# Mutating a minibinder against a dihydrodipicolinate synthase family protein

The binder covers a surface of helices and loops, where prolines, other nonpolar side chains and exposed backbone lie beside a few charged residues. This surface belongs to the target, a dihydrodipicolinate synthase family protein from Bacteroidota.

Target sequence: MELPVQGIIPPMITPLLPDGKLDVQGLSNLIEHMITGGVHGIFALGTNGEGPSLSYGLRKELIQESARIIAKRVPLLVGITDTSEKGCLEIAHAAAQSGADALVLAPPYYMPISQAEMVGYLERLVPKLPLPYLIYNMPSCTKLHLDLATVKKAQELGAIGIKDSSGDMGYLYNLIDTFKNEPDFAIITGTELFLGETIHNGGHGAVAGGANFFPKLYVALYDAARANDNEKISLLREKVLEVYHTIYNIGENSSRFTVGTKCVLSILGICDDTMASPLKAFNGTDKKKMESYVALFNEYH

Starting binder sequence: GEFEKELIRLKKALVFASFDYRMSGKTDPAKKAEAQKKYDEAKNFFYGYMEKNGDDSEDSKELLEDMDELFSYYSSVLN

This is the structural model for those sequences.
Amino acid sequence: MELPVQGIIPPMITPLLPDGKLDVQGLSNLIEHMITGGVHGIFALGTNGEGPSLSYGLRKELIQESARIIAKRVPLLVGITDTSEKGCLEIAHAAAQSGADALVLAPPYYMPISQAEMVGYLERLVPKLPLPYLIYNMPSCTKLHLDLATVKKAQELGAIGIKDSSGDMGYLYNLIDTFKNEPDFAIITGTELFLGETIHNGGHGAVAGGANFFPKLYVALYDAARANDNEKISLLREKVLEVYHTIYNIGENSSRFTVGTKCVLSILGICDDTMASPLKAFNGTDKKKMESYVALFNEYH
Amino acid sequence: GEFEKELIRLKKALVFASFDYRMSGKTDPAKKAEAQKKYDEAKNFFYGYMEKNGDDSEDSKELLEDMDELFSYYSSVLN
Repeated sequence: MELPVQGIIPPMITPLLPDGKLDVQGLSNLIEHMITGGVHGIFALGTNGEGPSLSYGLRKELIQESARIIAKRVPLLVGITDTSEKGCLEIAHAAAQSGADALVLAPPYYMPISQAEMVGYLERLVPKLPLPYLIYNMPSCTKLHLDLATVKKAQELGAIGIKDSSGDMGYLYNLIDTFKNEPDFAIITGTELFLGETIHNGGHGAVAGGANFFPKLYVALYDAARANDNEKISLLREKVLEVYHTIYNIGENSSRFTVGTKCVLSILGICDDTMASPLKAFNGTDKKKMESYVALFNEYH
Repeated sequence: GEFEKELIRLKKALVFASFDYRMSGKTDPAKKAEAQKKYDEAKNFFYGYMEKNGDDSEDSKELLEDMDELFSYYSSVLN
């Protein structure tokens, strides 16, 4: 893995069998689909990976099988966020022993903490981490929107980048400006619609959920943005907007983004749409609606 | 404080040197030597500090346990 971390890094969903066990064949199909599509890395056990809903045993099995299947073709990033420091360390060591390349750490997500408490937590945790790490700003899940001073402190403590899922383009511009003289510190958007703007303004990549099912689309948009090909950027951005208006617009639950992603993968024949409790797959009516939407994207299957 | 800042610096150097060696397929003698050097520096700093400044507190015991596990991992990488 070279610094800065860059490119399209899908937040990989976790394929599950109907009994809740890891679907190793579905995982293999998904990883091959993403790598064949040209992704630059894979992020396991993020929000879209259902990381907080999986037992520690299942998380460790996923990491081990993912590292084996990827076979060092692309970097493997592993989410270690937990409500306890010991839980973070347990998953971090499993990632290191399995051959993962980096860790991704958000603030603890159940009990809100302050900026000062997050800095103190990093000071205690980071010396114990066996791999390089990125911080992850996800205020909708953590109740802590990392301010620029906290991100700067994390970089000083050895963070190699930030994944920003705040949905605030102003904040993202400020991150890019603040770290413009830190060439090894990656600015990664978790907001698919920001991909073109992120790359244009000196950001490094995207953790794009749609790259689970249409990796070629997001890779093409990334390439167009790096090349400053405005006509191609416009065309491909319109396709990403179409994903938002169709695929991401099924269901009313806050989980519809993740549930929808697995639904598309099931329709493509890559893996089943089994969700970890407490989430549930779409019903038959919503799945039929999704089939009609997936058909609009045949060139990206 | 100064201990934490220095430990972070040394551990960061060890993490990246160890990663470099692993990415070579553990076959590059120069990368192995660099990783071994960073390992020795971080290990000697940490245990030297704990010998002089450690106490019987639960925090000190927990830190020792966690760092023992960390250094055991890096030892296994270098072997």

The 79-residue binder meets the target with helices 1 and 3, both of which touch the target segment from V126 to P132. All structures and binding outcomes described here are computed rather than measured. Each candidate carries one or more binder mutations and is compared with the baseline, the best design so far.

## L70->F

Binder L70, in helix 3, rests against target K128 and P130. Predicted binding after L70->F is worse than that of the baseline. The candidate cannot be placed reliably on the target, so its contacts are unknown. The rigid aromatic ring may fit poorly in a space that suits leucine.

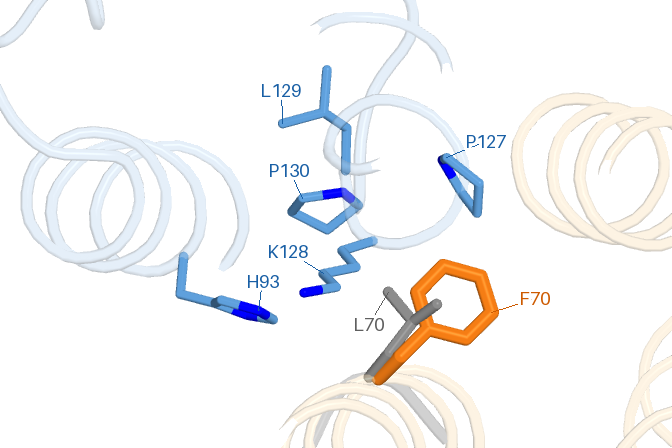
L70->F overlaid on the baseline pose, with the old side chain gray, the new one orange, and target H93, K128 and P130 among the residues in blue. The close-ups each come from a single predicted structure, whose polar contacts are dashed; the text follows the consensus of the predictions, so the two can differ.

## D20->R

Binder D20, in helix 1, has no consistent contact with the target. The D20->R candidate shows improved predicted binding and becomes the baseline. Arginine makes no lasting contact either, but binder K12 gains a hydrogen bond to the backbone of target E156, and binder R22 is no longer close to the like-charged target K72. The benefit therefore seems indirect.

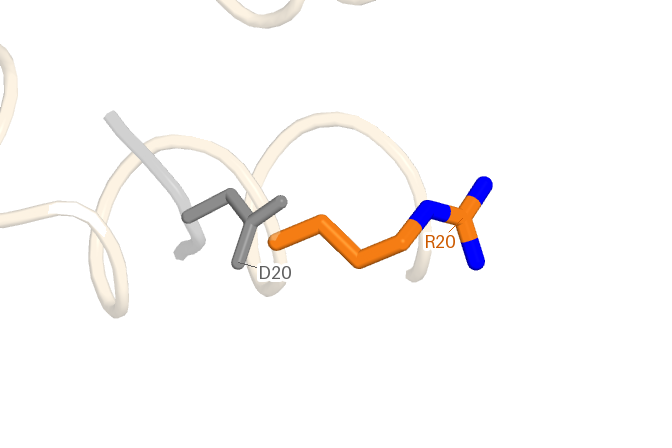
D20->R, with no target residue near enough to be drawn.

## K12->M and E62->R

Binder K12, in helix 1, hydrogen-bonds to the backbone of target E156 and touches G158. Binder E62, in helix 3, forms a salt bridge with target K86. Together, the mutations are predicted to destabilize the complex greatly, and neither is kept. No dependable arrangement emerges. Methionine cannot donate lysine's hydrogen bond, and arginine could repel target K86, so either change may be responsible.

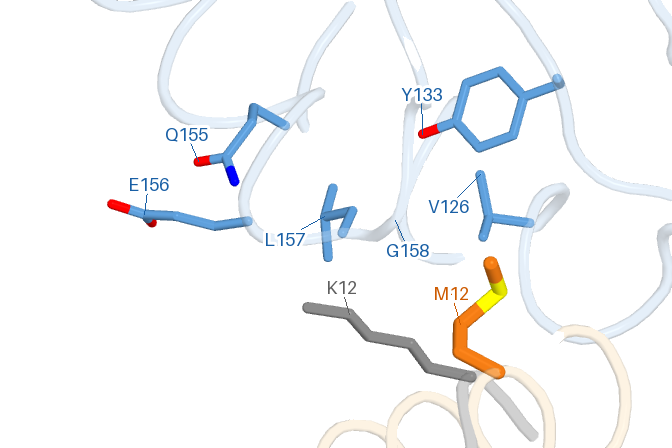
K12->M overlaid on the baseline pose, near target E156, L157 and G158.

## Y74->I

Binder Y74, in helix 3, lies against target P130 and hydrogen-bonds to its backbone. Should Y74->I be adopted, the target is expected to be held far more weakly, so tyrosine stays. The new contacts are uncertain, but isoleucine has neither a hydroxyl nor a flat ring and probably sacrifices both interactions.

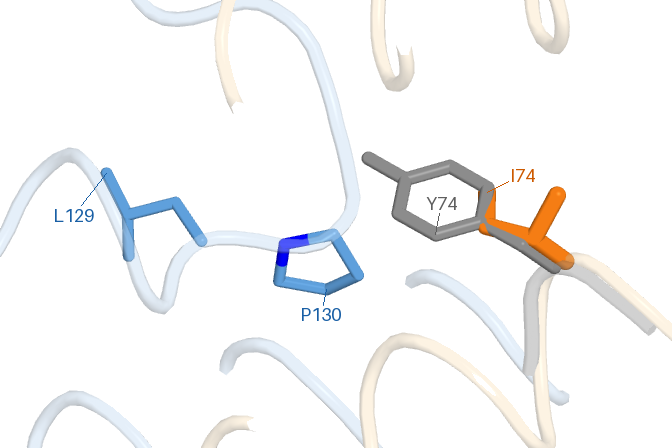
Y74->I overlaid on the baseline pose, beside target L129 and P130.

## M23->I

Binder M23, in helix 1, touches target M1. For M23->I, the computed verdict is strongly unfavorable, and methionine is retained. The candidate's position on the target is unresolved. Isoleucine branches near the backbone and may lack methionine's reach and flexibility, although this modest contact hardly explains so large a loss.

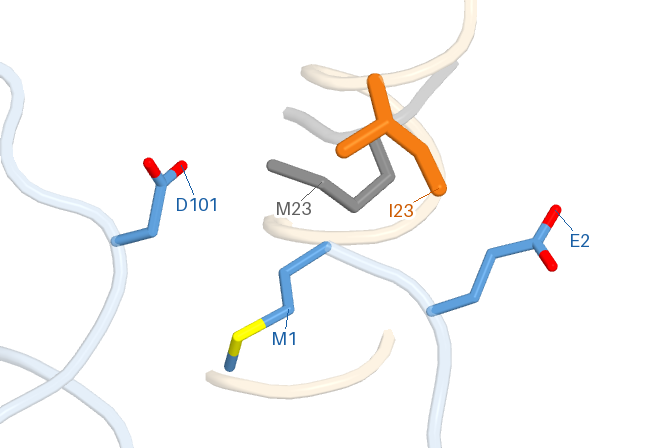
M23->I with target M1, E2 and D101.

## K11->F

Binder K11, in helix 1, hydrogen-bonds to the backbone of target V126 and L129 while lying against P127. The K11->F candidate is modelled to bind far worse and is set aside. It has no well-defined bound structure. Lysine's ammonium group suits exposed backbone carbonyls, which phenylalanine would probably cover without satisfying.

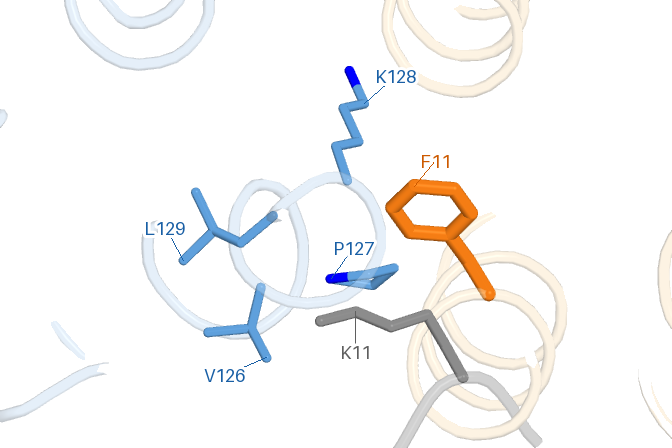
K11->F overlaid on the baseline pose, with target V126, P127, K128 and L129.

## V15->L

Binder V15, in helix 1, sits against target L131 and P132. After V15->L, predicted binding falls far below that of the baseline, so valine remains. The model leaves the new contacts undetermined. Both side chains are nonpolar, which points to shape: the longer leucine may hold the helix away from the target loop.

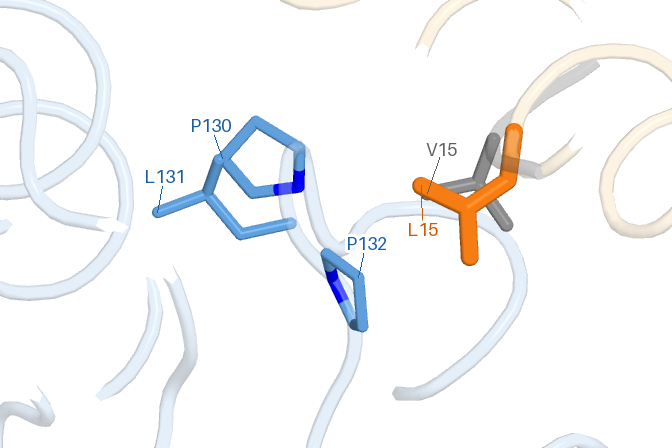
V15->L beside target P130, L131 and P132.

## E62->M and L70->G

In binder helix 3, E62 pairs with target K86, while L70 touches target H93, K128 and P130 in the current baseline. Computed binding of the double mutant is severely impaired, and both mutations are dropped. No reliable complex is obtained. Methionine cannot form the salt bridge, and glycine probably leaves a gap and loosens the helix, but their effects cannot be separated.

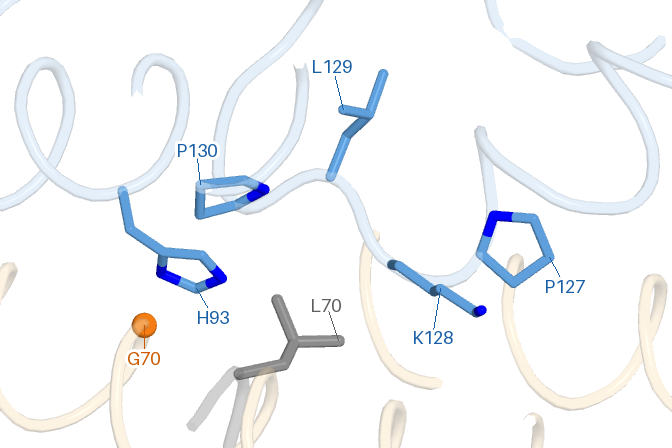
L70->G overlaid on the baseline pose, near target H93, K128 and P130.

## M67->Y

Binder M67, in helix 3, contacts target K128. M67->Y is predicted to stabilize the complex greatly, and it joins D20->R in the baseline. Tyrosine touches target P127 as well as K128, while binder L7 loses its contact with P127. The broad ring plausibly covers the proline and the hydrocarbon part of the lysine better than methionine can.

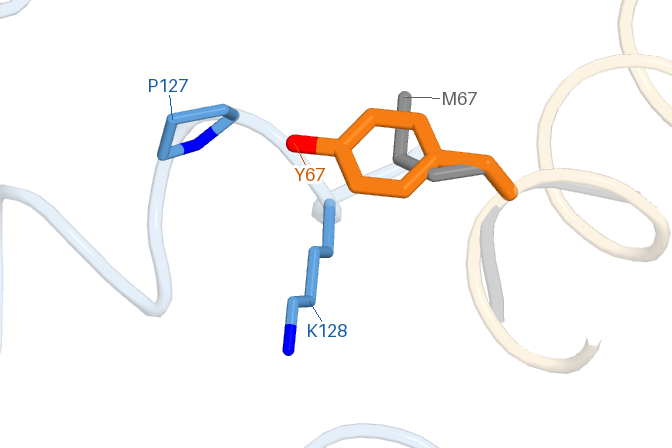
M67->Y with target P127 and K128.

## V15->L and Y73->S

Binder V15 meets target L131 and P132, and binder Y73, in helix 3, covers target A96 and P130. With both mutations, the target is expected to be held much more weakly, so the baseline stands. The bound geometry is uncertain. Serine would remove most of the side chain at position 73, but V15->L alone carries a large penalty on an earlier baseline and could account for this one.

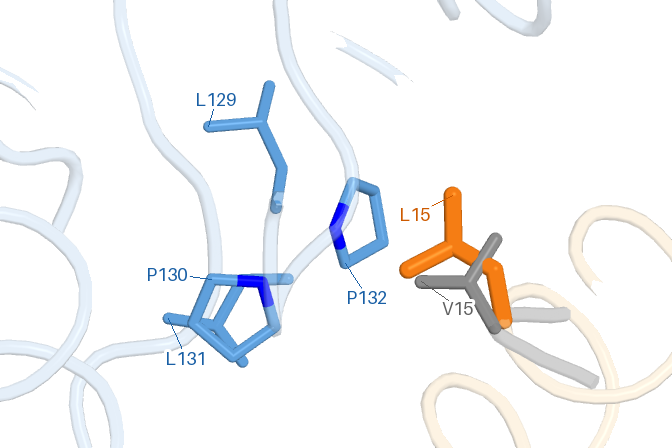
V15->L with target L129, P130, L131 and P132.

## Y73->Q

This candidate changes only binder Y73, the neighbor of target A96 and P130. The predicted effect of Y73->Q on binding is highly unfavorable, and tyrosine is kept. Glutamine's contacts cannot be assigned, but a flexible polar amide is probably a poor substitute for a ring over this nonpolar patch.

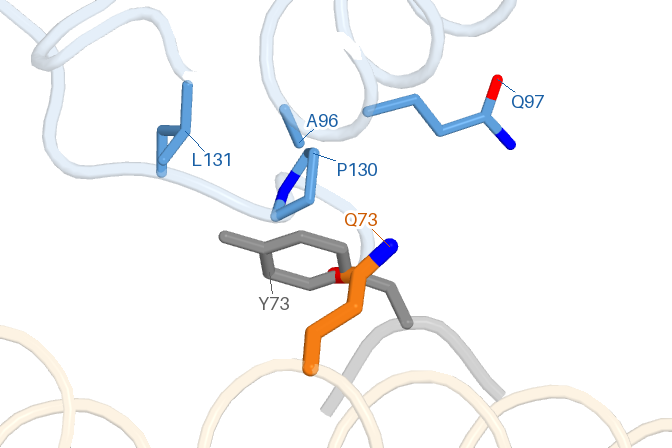
Y73->Q near target A96, Q97, P130 and L131.

## R22->G

Binder R22, in helix 1, only grazes target A100, D101, L131 and P132. The R22->G candidate is computed to bind much worse and is discarded. Its placement is unclear, and such light contacts do not readily explain the loss. Glycine's flexibility may weaken the helix that presents the neighboring interface residues.

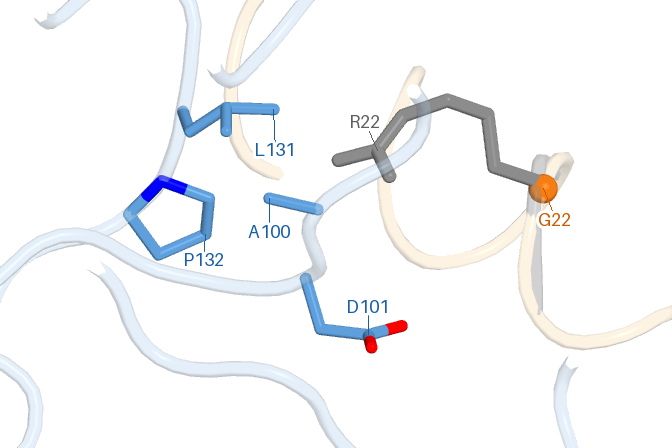
R22->G overlaid on the baseline pose, with target A100, D101, L131 and P132.

## D59->E and E69->L

In binder helix 3, D59 has no persistent target contact, and E69 leans on target H93. Predicted binding after D59->E and E69->L is better than that of the baseline, and both are carried forward. Binder E59 still lacks a regular partner, and L69 keeps the contact with target H93. Leucine may suit the face of the histidine ring, and glutamate favors helices more than aspartate does, but neither mutation can be credited alone.

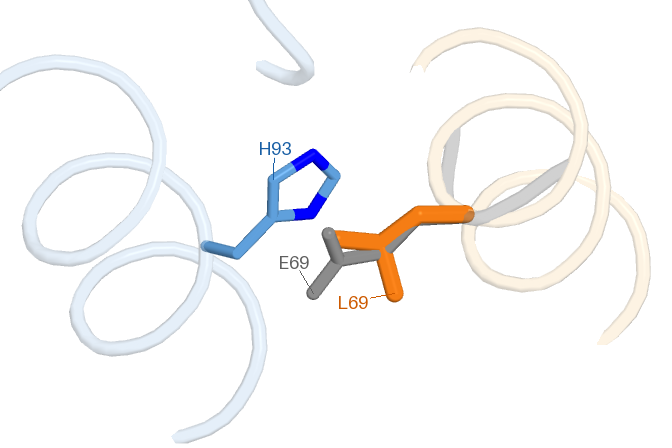
E69->L beside target H93.

## R22->W and L63->E

Binder R22 brushes target A100, D101, L131 and P132, while binder L63, in helix 3, just reaches target K128. Modelled binding of this candidate is greatly impaired, and the baseline is retained. No trustworthy contacts are available. Tryptophan might crowd the target loops, or glutamate might disturb nonpolar packing around position 63, so the cause remains open.

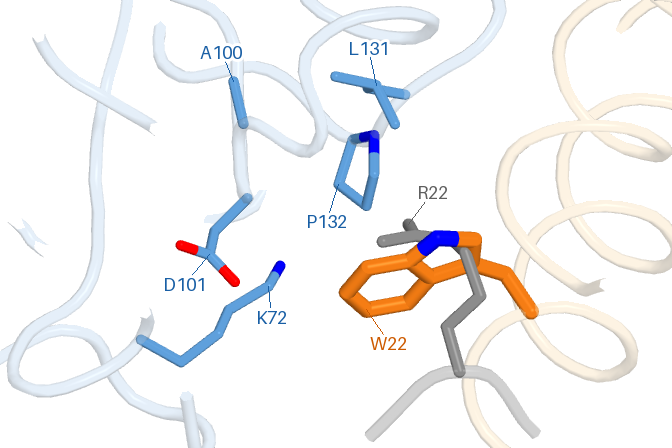
R22->W overlaid on the baseline pose, near target K72, A100, D101, L131 and P132.

## The design with D20->R, D59->E, M67->Y and E69->L

The best design overall combines these four mutations and is predicted to bind far better than the starting binder, with a confidently modelled interface.

Final binder sequence: GEFEKELIRLKKALVFASFRYRMSGKTDPAKKAEAQKKYDEAKNFFYGYMEKNGDDSEESKELLEDYDLLFSYYSSVLN

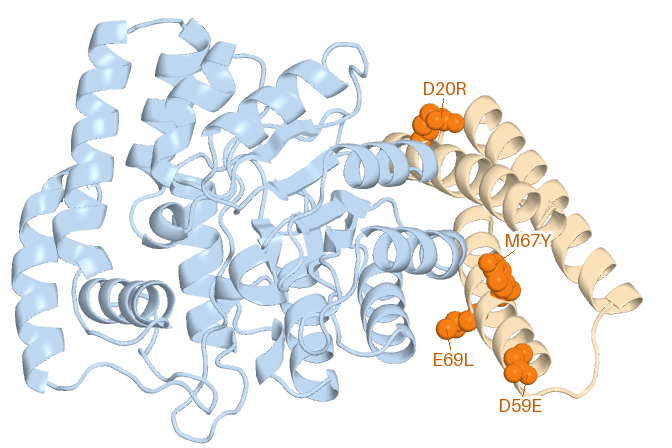
The whole final complex, with the target pale blue, the binder pale orange and the side chains that differ from the start as orange spheres.

## What this target wants from a binder

The predictions favor a binder that covers the target's prolines and donates hydrogen bonds to nearby backbone. In the final model, binder K11 bonds to target V126 and L129, binder K12 to target E156, and binder Y74 to target L129 and P130. Positions 11 and 74 in particular appear to need a donor.

Around these bonds, the favored side chains are tyrosine at binder position 67, over target P127 and K128, and tyrosine at 73, over target A96 and P130. Shape also seems to matter: valine is preferred to leucine at binder position 15, methionine to isoleucine at 23, and leucine to phenylalanine at 70. Binder I8, F16 and F19 add nonpolar contacts, and binder D66 forms salt bridges with target K86 and K128, although no candidate tests these positions. The predictions also favor binder R20, apparently indirectly, and E59 with L69 as a pair.

They argue against replacing backbone-binding donors with nonpolar groups, enlarging binder V15 or L70, removing the ring at position 73, or placing glycine in the interface helices, even where contact with the target looks slight.